Biochemist: What is the target, and where is its binding site?

Structural biologist: It is a KTSC domain-containing protein from Terriglobia, possibly just one domain. The site spans strands, loops and a little helix, mixing aromatic and charged residues. All structures and outcomes here are predictions, with no binding measurements behind them.

Biochemist: The target sequence is: MNWVAVDSSVFASVAYRCDQRQLFLRFHSGKVYRYFGFPSEHYDELLAAESKGGYFAESIRGKFLYEEVREA

The starting design, a 92-residue minibinder, is: GEEDEEVEEEAARGNFKNKPRLKRIFHRQAKFLKKEVKREAKGMSKKEKRKLVRKYMRQLRRPWRRVAADFDDDIIREFEKQFKELEKELLQ

Predicted starting complex, target first:
């Protein structure tokens, strides 16, 4: 899985599994959430957004199924 | 900072118990999926398109089942019917 470090007050890093259409968001707390059915075009928009937290609030929050991912 | 806290709390809490929100999520994901299948199935045989649609439907259906433990049985039955109808539409 290819995590991309981002300059964001909300996220430490993000990842995308294009073959599974899953977005992964790692928060600065260390918690990771995955979002299902996430279109690749929306991932490109997230990466290009000046405020990734703003993009999440406007375009992701409440619009996709998700669950917490436990990595340990 | 307050934006960070709201985002993390929303991400941690289930939003799947609100039926109107679930319906909006389903319709949005169905719309995205229809666009993606139309684009990716260009030039595919009917057999190849069927395989693509089944893959995408599994990817959509599987998370719903995993997080559906807290859904009412009526809600679960409603969305399973809609998944079947969406798959039929995608195969046309």
């Amino acid at each position: 899985m290819n995590w991309v470090a981002v300059d964001s007050s909300v996220f430490a890093s993000v990842a995308y599994r294009c073959d599974q259409r899953q977005l992964f968001l790692r928060f600065h707390s260390g918690k990771v959430y995955r979002y299902f059915g996430f279109p690749s075009e929306h991932y490109d928009e997230l990466l290009a957004a000046e405020s990734k937290g703003g993009y999440f609030a406007e375009s992701i929050r409440g619009k996709f199924l998700y669950e917490e991912v436990r990595e340990a | 900072g307050e934006e960070d806290e709201e985002v993390e709390e929303e991400a941690a809490r289930g939003n799947f118990k609100n039926k109107p929100r679930l319906k909006r999520i389903f319709h949005r994901q169905a719309k995205f999926l229809k666009k993606e299948v139309k684009r990716e199935a260009k030039g595919m045989s009917k057999k190849e398109k069927r395989k693509l649609v089944r893959k995408y439907m599994r990817q959509l259906r599987r998370p719903w089942r995993r997080v559906a433990a807290d859904f009412d049985d009526d809600i679960i039955r409603e969305f399973e019917k809609q998944f079947k109808e969406l798959e039929k539409e995608l195969l046309q």

Is predicted binding lower or higher after V7E and A11H?

Structural biologist: Essentially the same, so the starting design remains the incumbent, our best so far. In binder helix 1, position 7 trades packing against target Val10, Phe11, Phe27 and Phe56 for a salt bridge to Arg61. His11 keeps alanine's contact with target Tyr33 and adds Tyr35, Phe56 and Tyr66. Gains and losses may cancel.

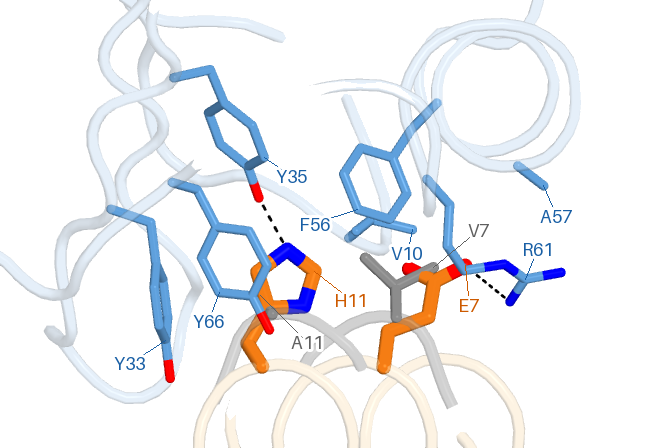
V7E and A11H near target Val10, Tyr35 and Arg61, with old side chains gray, new ones orange and target residues blue. Throughout, dashed lines are the polar contacts of just the one model drawn; some don't hold up in repeat predictions, and the text doesn't count them.

Biochemist: How do Q29I and E36Q affect the computed favourability of binding?

Structural biologist: It goes down, and both are dropped. In helix 2, Gln29 hydrogen-bonds to the backbone of target Phe36, and Glu36 pairs with target Arg21. Isoleucine cannot make that hydrogen bond and glutamine lacks the charge, but the variant cannot be placed reliably, so either explanation is inference.

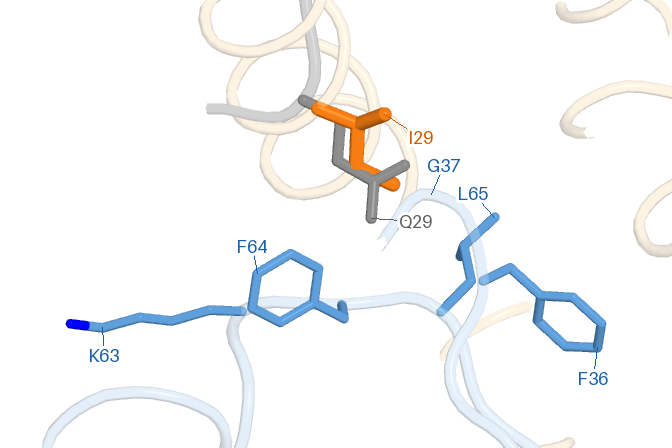
Q29I beside target Phe36, Phe64 and Leu65.

Biochemist: Is D4E with Q29I an improvement or a regression?

Structural biologist: A predicted regression, also discarded. Asp4 normally rests against target Val10, while the variant's placement is uncertain. Two setbacks sharing Q29I suggest that Gln29 matters, though neither trial isolates it.

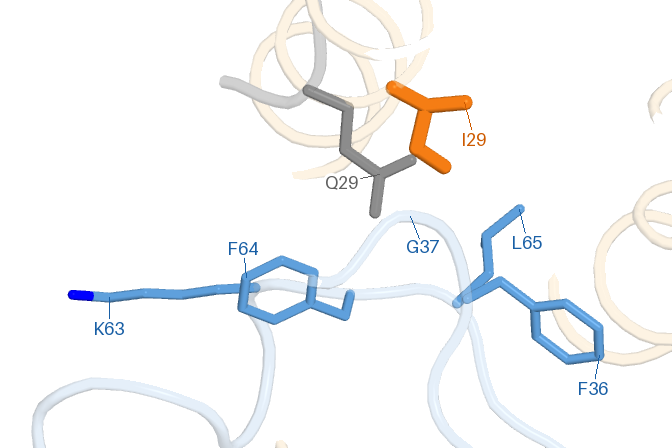
Q29I with target Phe36, Gly37 and Leu65.

Biochemist: Do R28N and P63A make it bind better?

Structural biologist: Yes, predicted binding rises greatly, making this the incumbent. In helix 2, Asn28 keeps arginine's packing against target Lys63 without the positive charge, plausibly relieving repulsion. Ala63 touches target Phe36 as proline does, and may suit helix 3 better. Binder Phe32 also gains contact with target Lys63, and Gln59 a hydrogen bond to target Arg21. Neither edit can take sole credit.

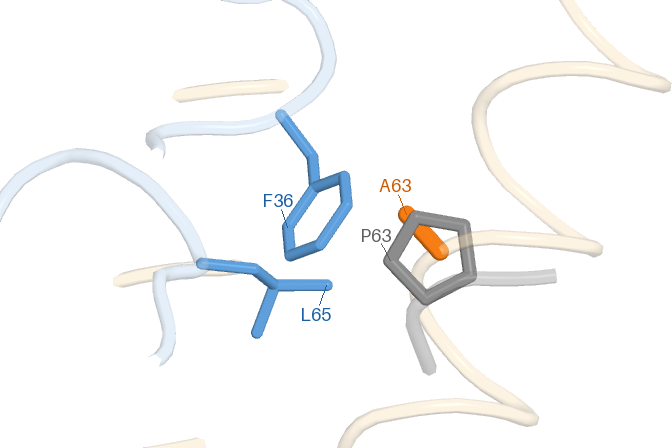
P63A beside target Phe36 and Leu65.

Biochemist: Is binding lower or higher after L33A and V67I?

Structural biologist: Lower in the prediction, so the incumbent stays. Leu33 in helix 2 grazes target Arg21, whereas alanine makes no lasting contact. In helix 3, Ile67 retains valine's packing against target Phe36 and Leu65 and adds Glu67. These contacts don't explain the decline.

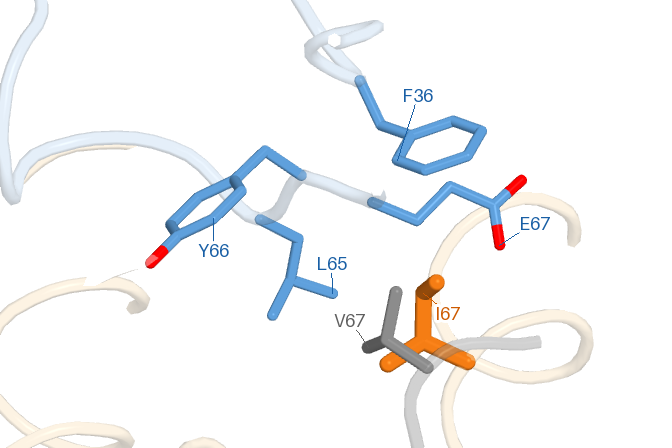
V67I near target Phe36, Leu65 and Glu67.

Biochemist: What do E9Q and R66K do to the thermodynamics of binding?

Structural biologist: Computed favourability is about unchanged, and neither is kept. In helix 1, Gln9 loses glutamate's contacts with target Tyr33, Tyr35, Phe56 and Tyr66, while binder Glu10 and Ala11 gain packing, perhaps compensating. In helix 3, Lys66 preserves the salt bridge to target Glu67 and still sits near the like charge of target Arg34.

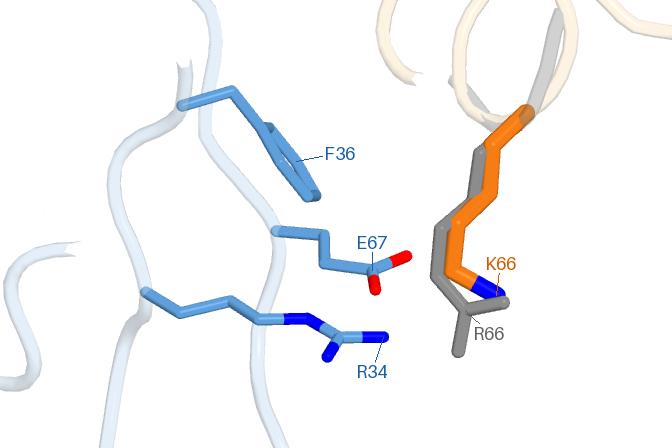
R66K with target Arg34, Phe36 and Glu67.

Biochemist: Is the E6S and E8W variant an improvement or a regression?

Structural biologist: A large predicted regression, so it is rejected. In the incumbent's helix 1, Glu6 makes a backbone hydrogen bond with target Arg61, and Glu8 lies against target Phe27. Tryptophan may be too bulky there, but without a dependable bound structure the cause stays open.

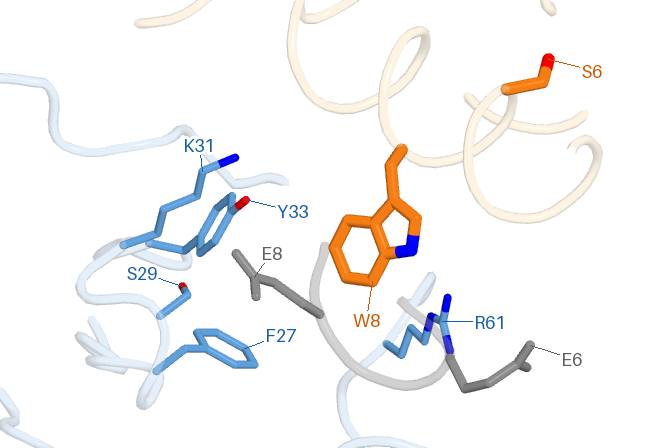
E6S and E8W, overlaid on the earlier design's pose, near target Phe27, Ser29 and Arg61.

Biochemist: Do E5Q and Y56W strengthen binding?

Structural biologist: No, modelled binding stays about the same, and the incumbent stands. Neither residue at position 5 engages the target steadily, and either aromatic ring at 56, in helix 3, lies against target Arg21. Binder Glu9 loses tyrosine contacts as its neighbours gain contacts, even though it is unedited.

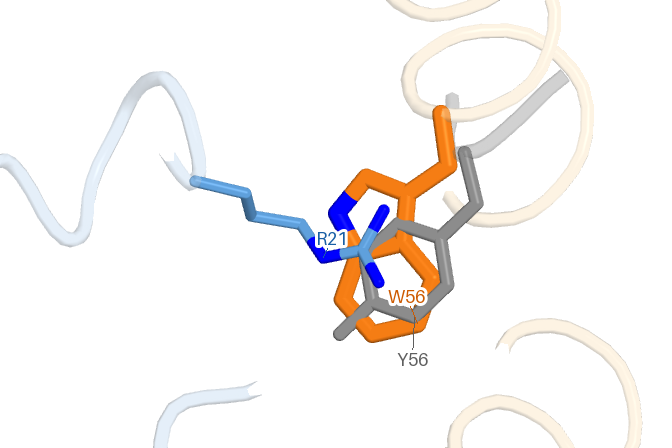
Y56W beside target Arg21.

Biochemist: Is binding lower or higher with I25S and E36Q?

Structural biologist: Much lower by prediction, and both are dropped. In helix 2, Ile25 nestles against target Phe64 and Leu65, while Glu36 pairs with target Arg21 and touches Pro39. The variant has no trustworthy placement, but it probably sacrifices both hydrophobic packing and a salt bridge.

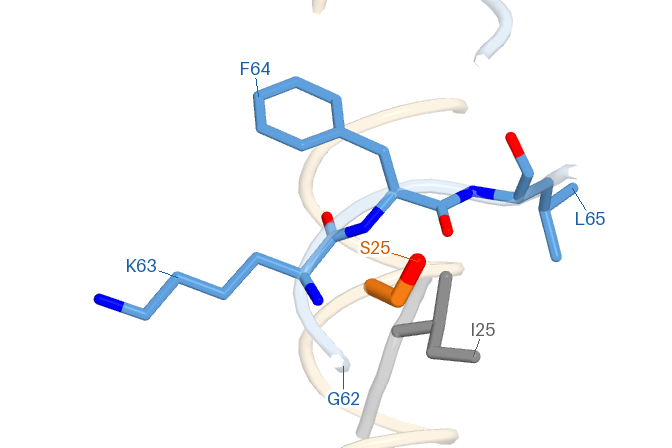
I25S near target Gly62, Lys63, Phe64 and Leu65.

Biochemist: How does favourability respond to E10L and E36L?

Structural biologist: It falls sharply in the model, so neither survives. Glu10 in helix 1 normally makes a backbone hydrogen bond with target Tyr66, and leucine at 36 cannot form the salt bridge to target Arg21. The new contacts are uncertain. Each variant replacing Glu36 fares worse, though always with a second edit.

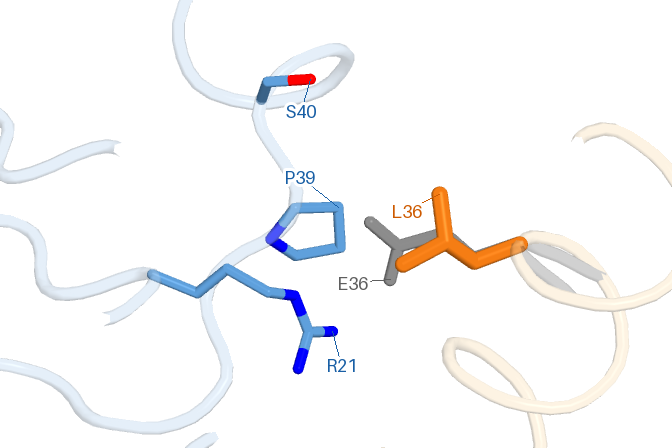
E36L, overlaid on the earlier design's pose, near target Arg21 and Pro39.

Biochemist: Are D4S and Q59R a step forward or back?

Structural biologist: A predicted step back, leaving the incumbent in place. Ser4 turns a glancing contact with target Val10 into packing and a hydrogen bond, amid other shifts in helix 1. In helix 3, Arg59 keeps contact with target Asp19 and Gln20, but swaps glutamine's hydrogen bond to target Arg21 for a nearby like charge. Repulsion may outweigh the gains.

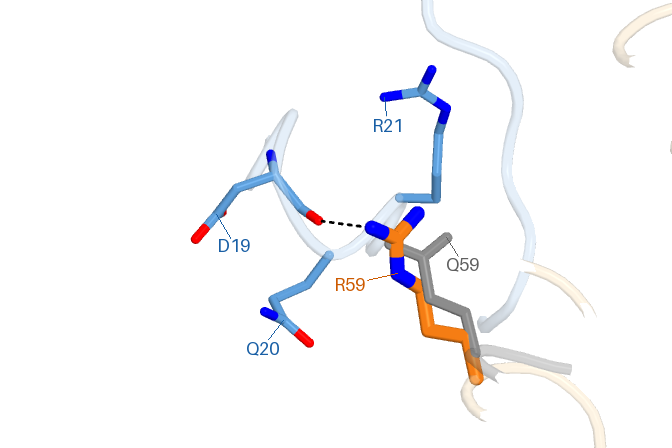
Q59R beside target Asp19, Gln20 and Arg21.

Biochemist: Does it bind better with E9K and I25L?

Structural biologist: No, it is expected to bind worse, and both are set aside. Lys9 loses glutamate's aromatic partners, but so does Gln9 in a variant that holds level. Leu25 keeps target Phe64 and Leu65 and adds Lys63. Charge reversal or side-chain shape could be responsible; the contacts don't settle it.

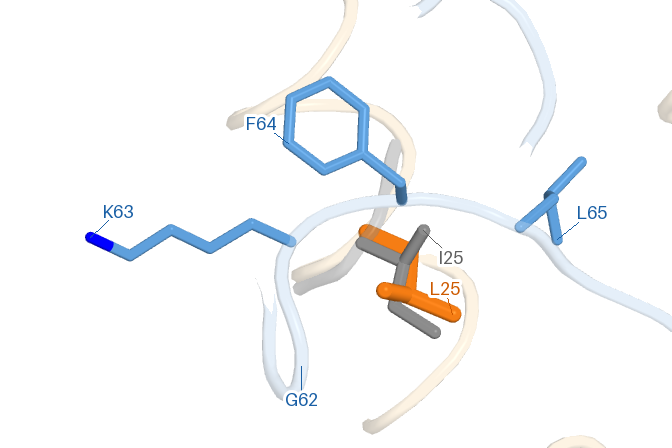
I25L near target Lys63, Phe64 and Leu65.

Biochemist: Is binding lower or higher after R21G and F32V?

Structural biologist: Higher in the prediction, and this becomes the incumbent. Both edits lie in helix 2, where binder position 21 has no stable target contact before or after. Phe32 touches target His42, Lys63 and Phe64; Val32 touches Pro39 and Phe64. The smaller residue may seat better, though it isn't tested alone. Binder Glu10 also gains a salt bridge to target Arg61 and Ile25 reaches target Gly62, while binder Glu9 loses tyrosine contacts.

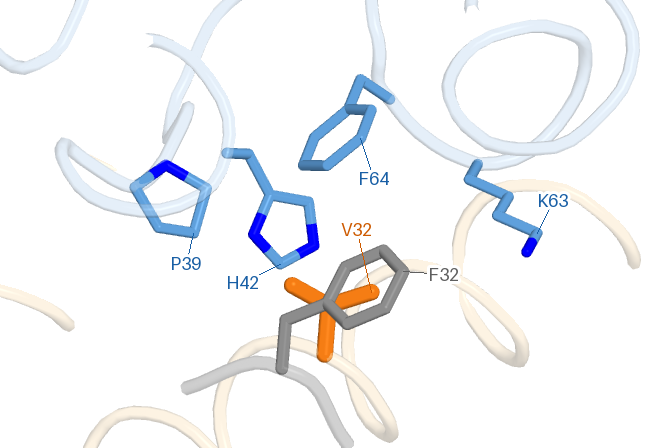
F32V among target Pro39, His42, Lys63 and Phe64.

Biochemist: How do E3K and W64Y affect favourability?

Structural biologist: It is computed to go up, so both join the incumbent. Position 3 in helix 1 makes no consistent contact either way, and Tyr64 in helix 3 rests on target Leu65 as tryptophan does. The contacts leave this gain unexplained.

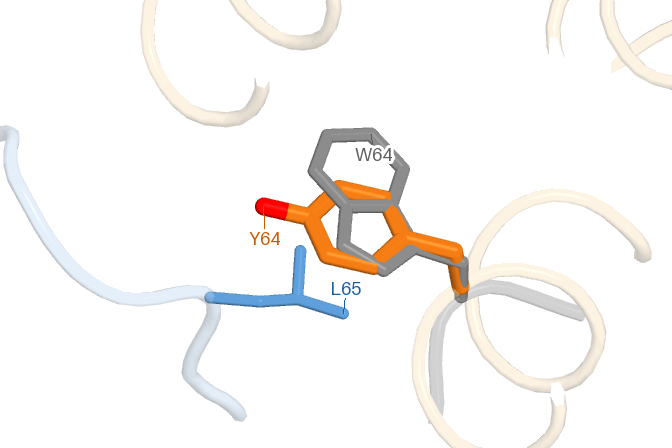
W64Y beside target Leu65.

Biochemist: Is V7Q with L33M an improvement or a regression?

Structural biologist: Neither; it is predicted to perform on par and isn't adopted. Gln7 gives up valine's packing against target Val10 and Phe27, and Met33 loses leucine's faint touch on target Arg21. Binder Glu8 also leaves target Phe27, suggesting this patch contributes little.

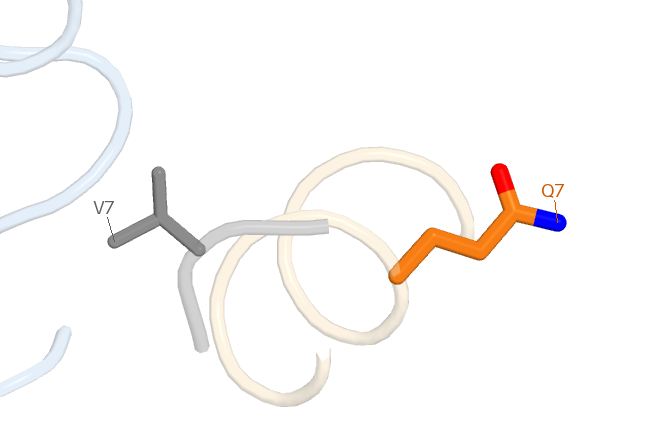
V7Q, with the old binder overlaid on the new pose and no target residue near enough to draw.

Biochemist: Do A11G and A63I improve binding?

Structural biologist: No, modelled binding weakens, so both alanines stay. Gly11 loses light contacts with target aromatics and may loosen helix 1. Ile63 reaches target Leu65 as well as Phe36, but binder Gly14 and Gln59 lose hydrogen bonds to target Tyr66 and Asp19, respectively. The added bulk may shift the binder.

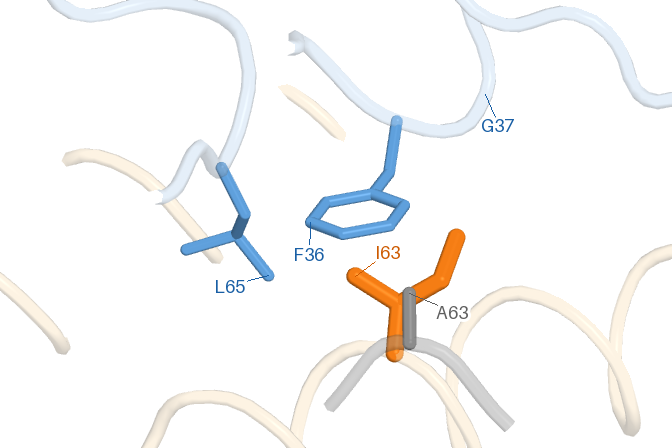
A63I near target Phe36, Gly37 and Leu65.

Biochemist: Is binding lower or higher after D4P and A11K?

Structural biologist: Essentially the same by prediction, so the incumbent holds. Pro4 loses aspartate's marginal contacts with target Ser9 and Val10, and position 11 brushes target Arg61 instead of the aromatics. Binder Glu9 replaces Glu8 against target Phe27, so helix 1 seems able to adjust.

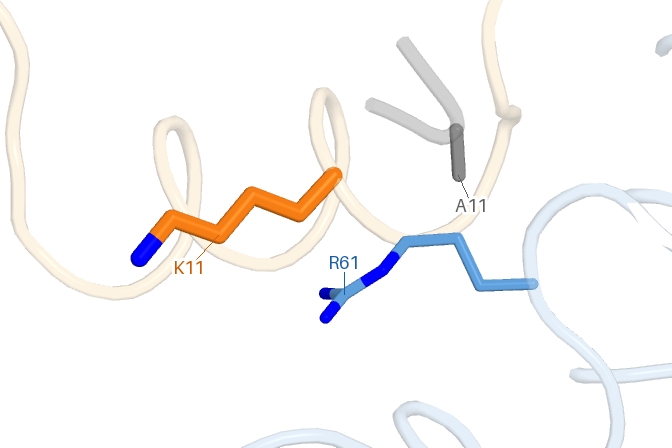
A11K near target Arg61, with the old binder overlaid on the new pose.

Biochemist: Which design is best overall?

Structural biologist: The one carrying E3K, R21G, R28N, F32V, P63A and W64Y. It is predicted to bind far better than the start, with a confidently modelled interface.

Its sequence is: GEKDEEVEEEAARGNFKNKPGLKRIFHNQAKVLKKEVKREAKGMSKKEKRKLVRKYMRQLRRAYRRVAADFDDDIIREFEKQFKELEKELLQ

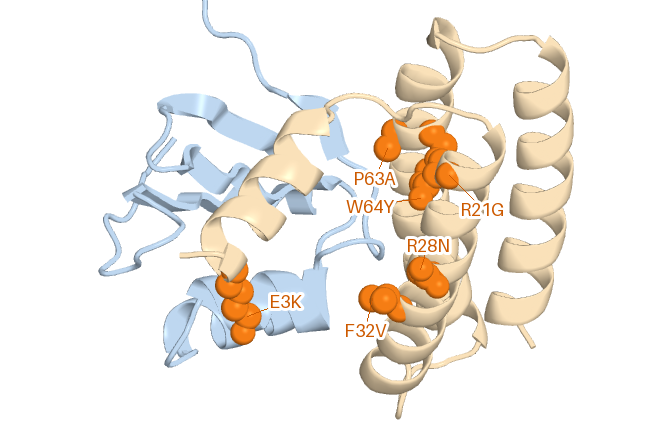
The final complex, with the target pale blue, the binder pale orange and side chains that differ from the start as orange spheres.

Biochemist: What does this target want from a binder?

Structural biologist: The predictions favor helices 2 and 3 covering target Phe36, Phe64 and Leu65, using isoleucine at binder position 25, valine at 32 and 67, alanine at 63 and tyrosine at 64. Around these, they favor neutral hydrogen bonders: Asn28 to the backbone of target Gly62, Gln29 to that of target Phe36 and Leu65, and Gln59 to target Asp19 and Arg21. That arginine also suits an acid at binder position 36 and an aromatic at 56, while positive residues at 39 and 66 meet target Glu41 and Glu67.

They disfavor positive charges facing target Lys63 or Arg21, losing binder Gln29 or Glu36, serine at 25, and proline or bulk at 63. Helix 1 is more forgiving, though not of E6S with E8W. Since the edits all come in pairs, each single-position preference remains an inference.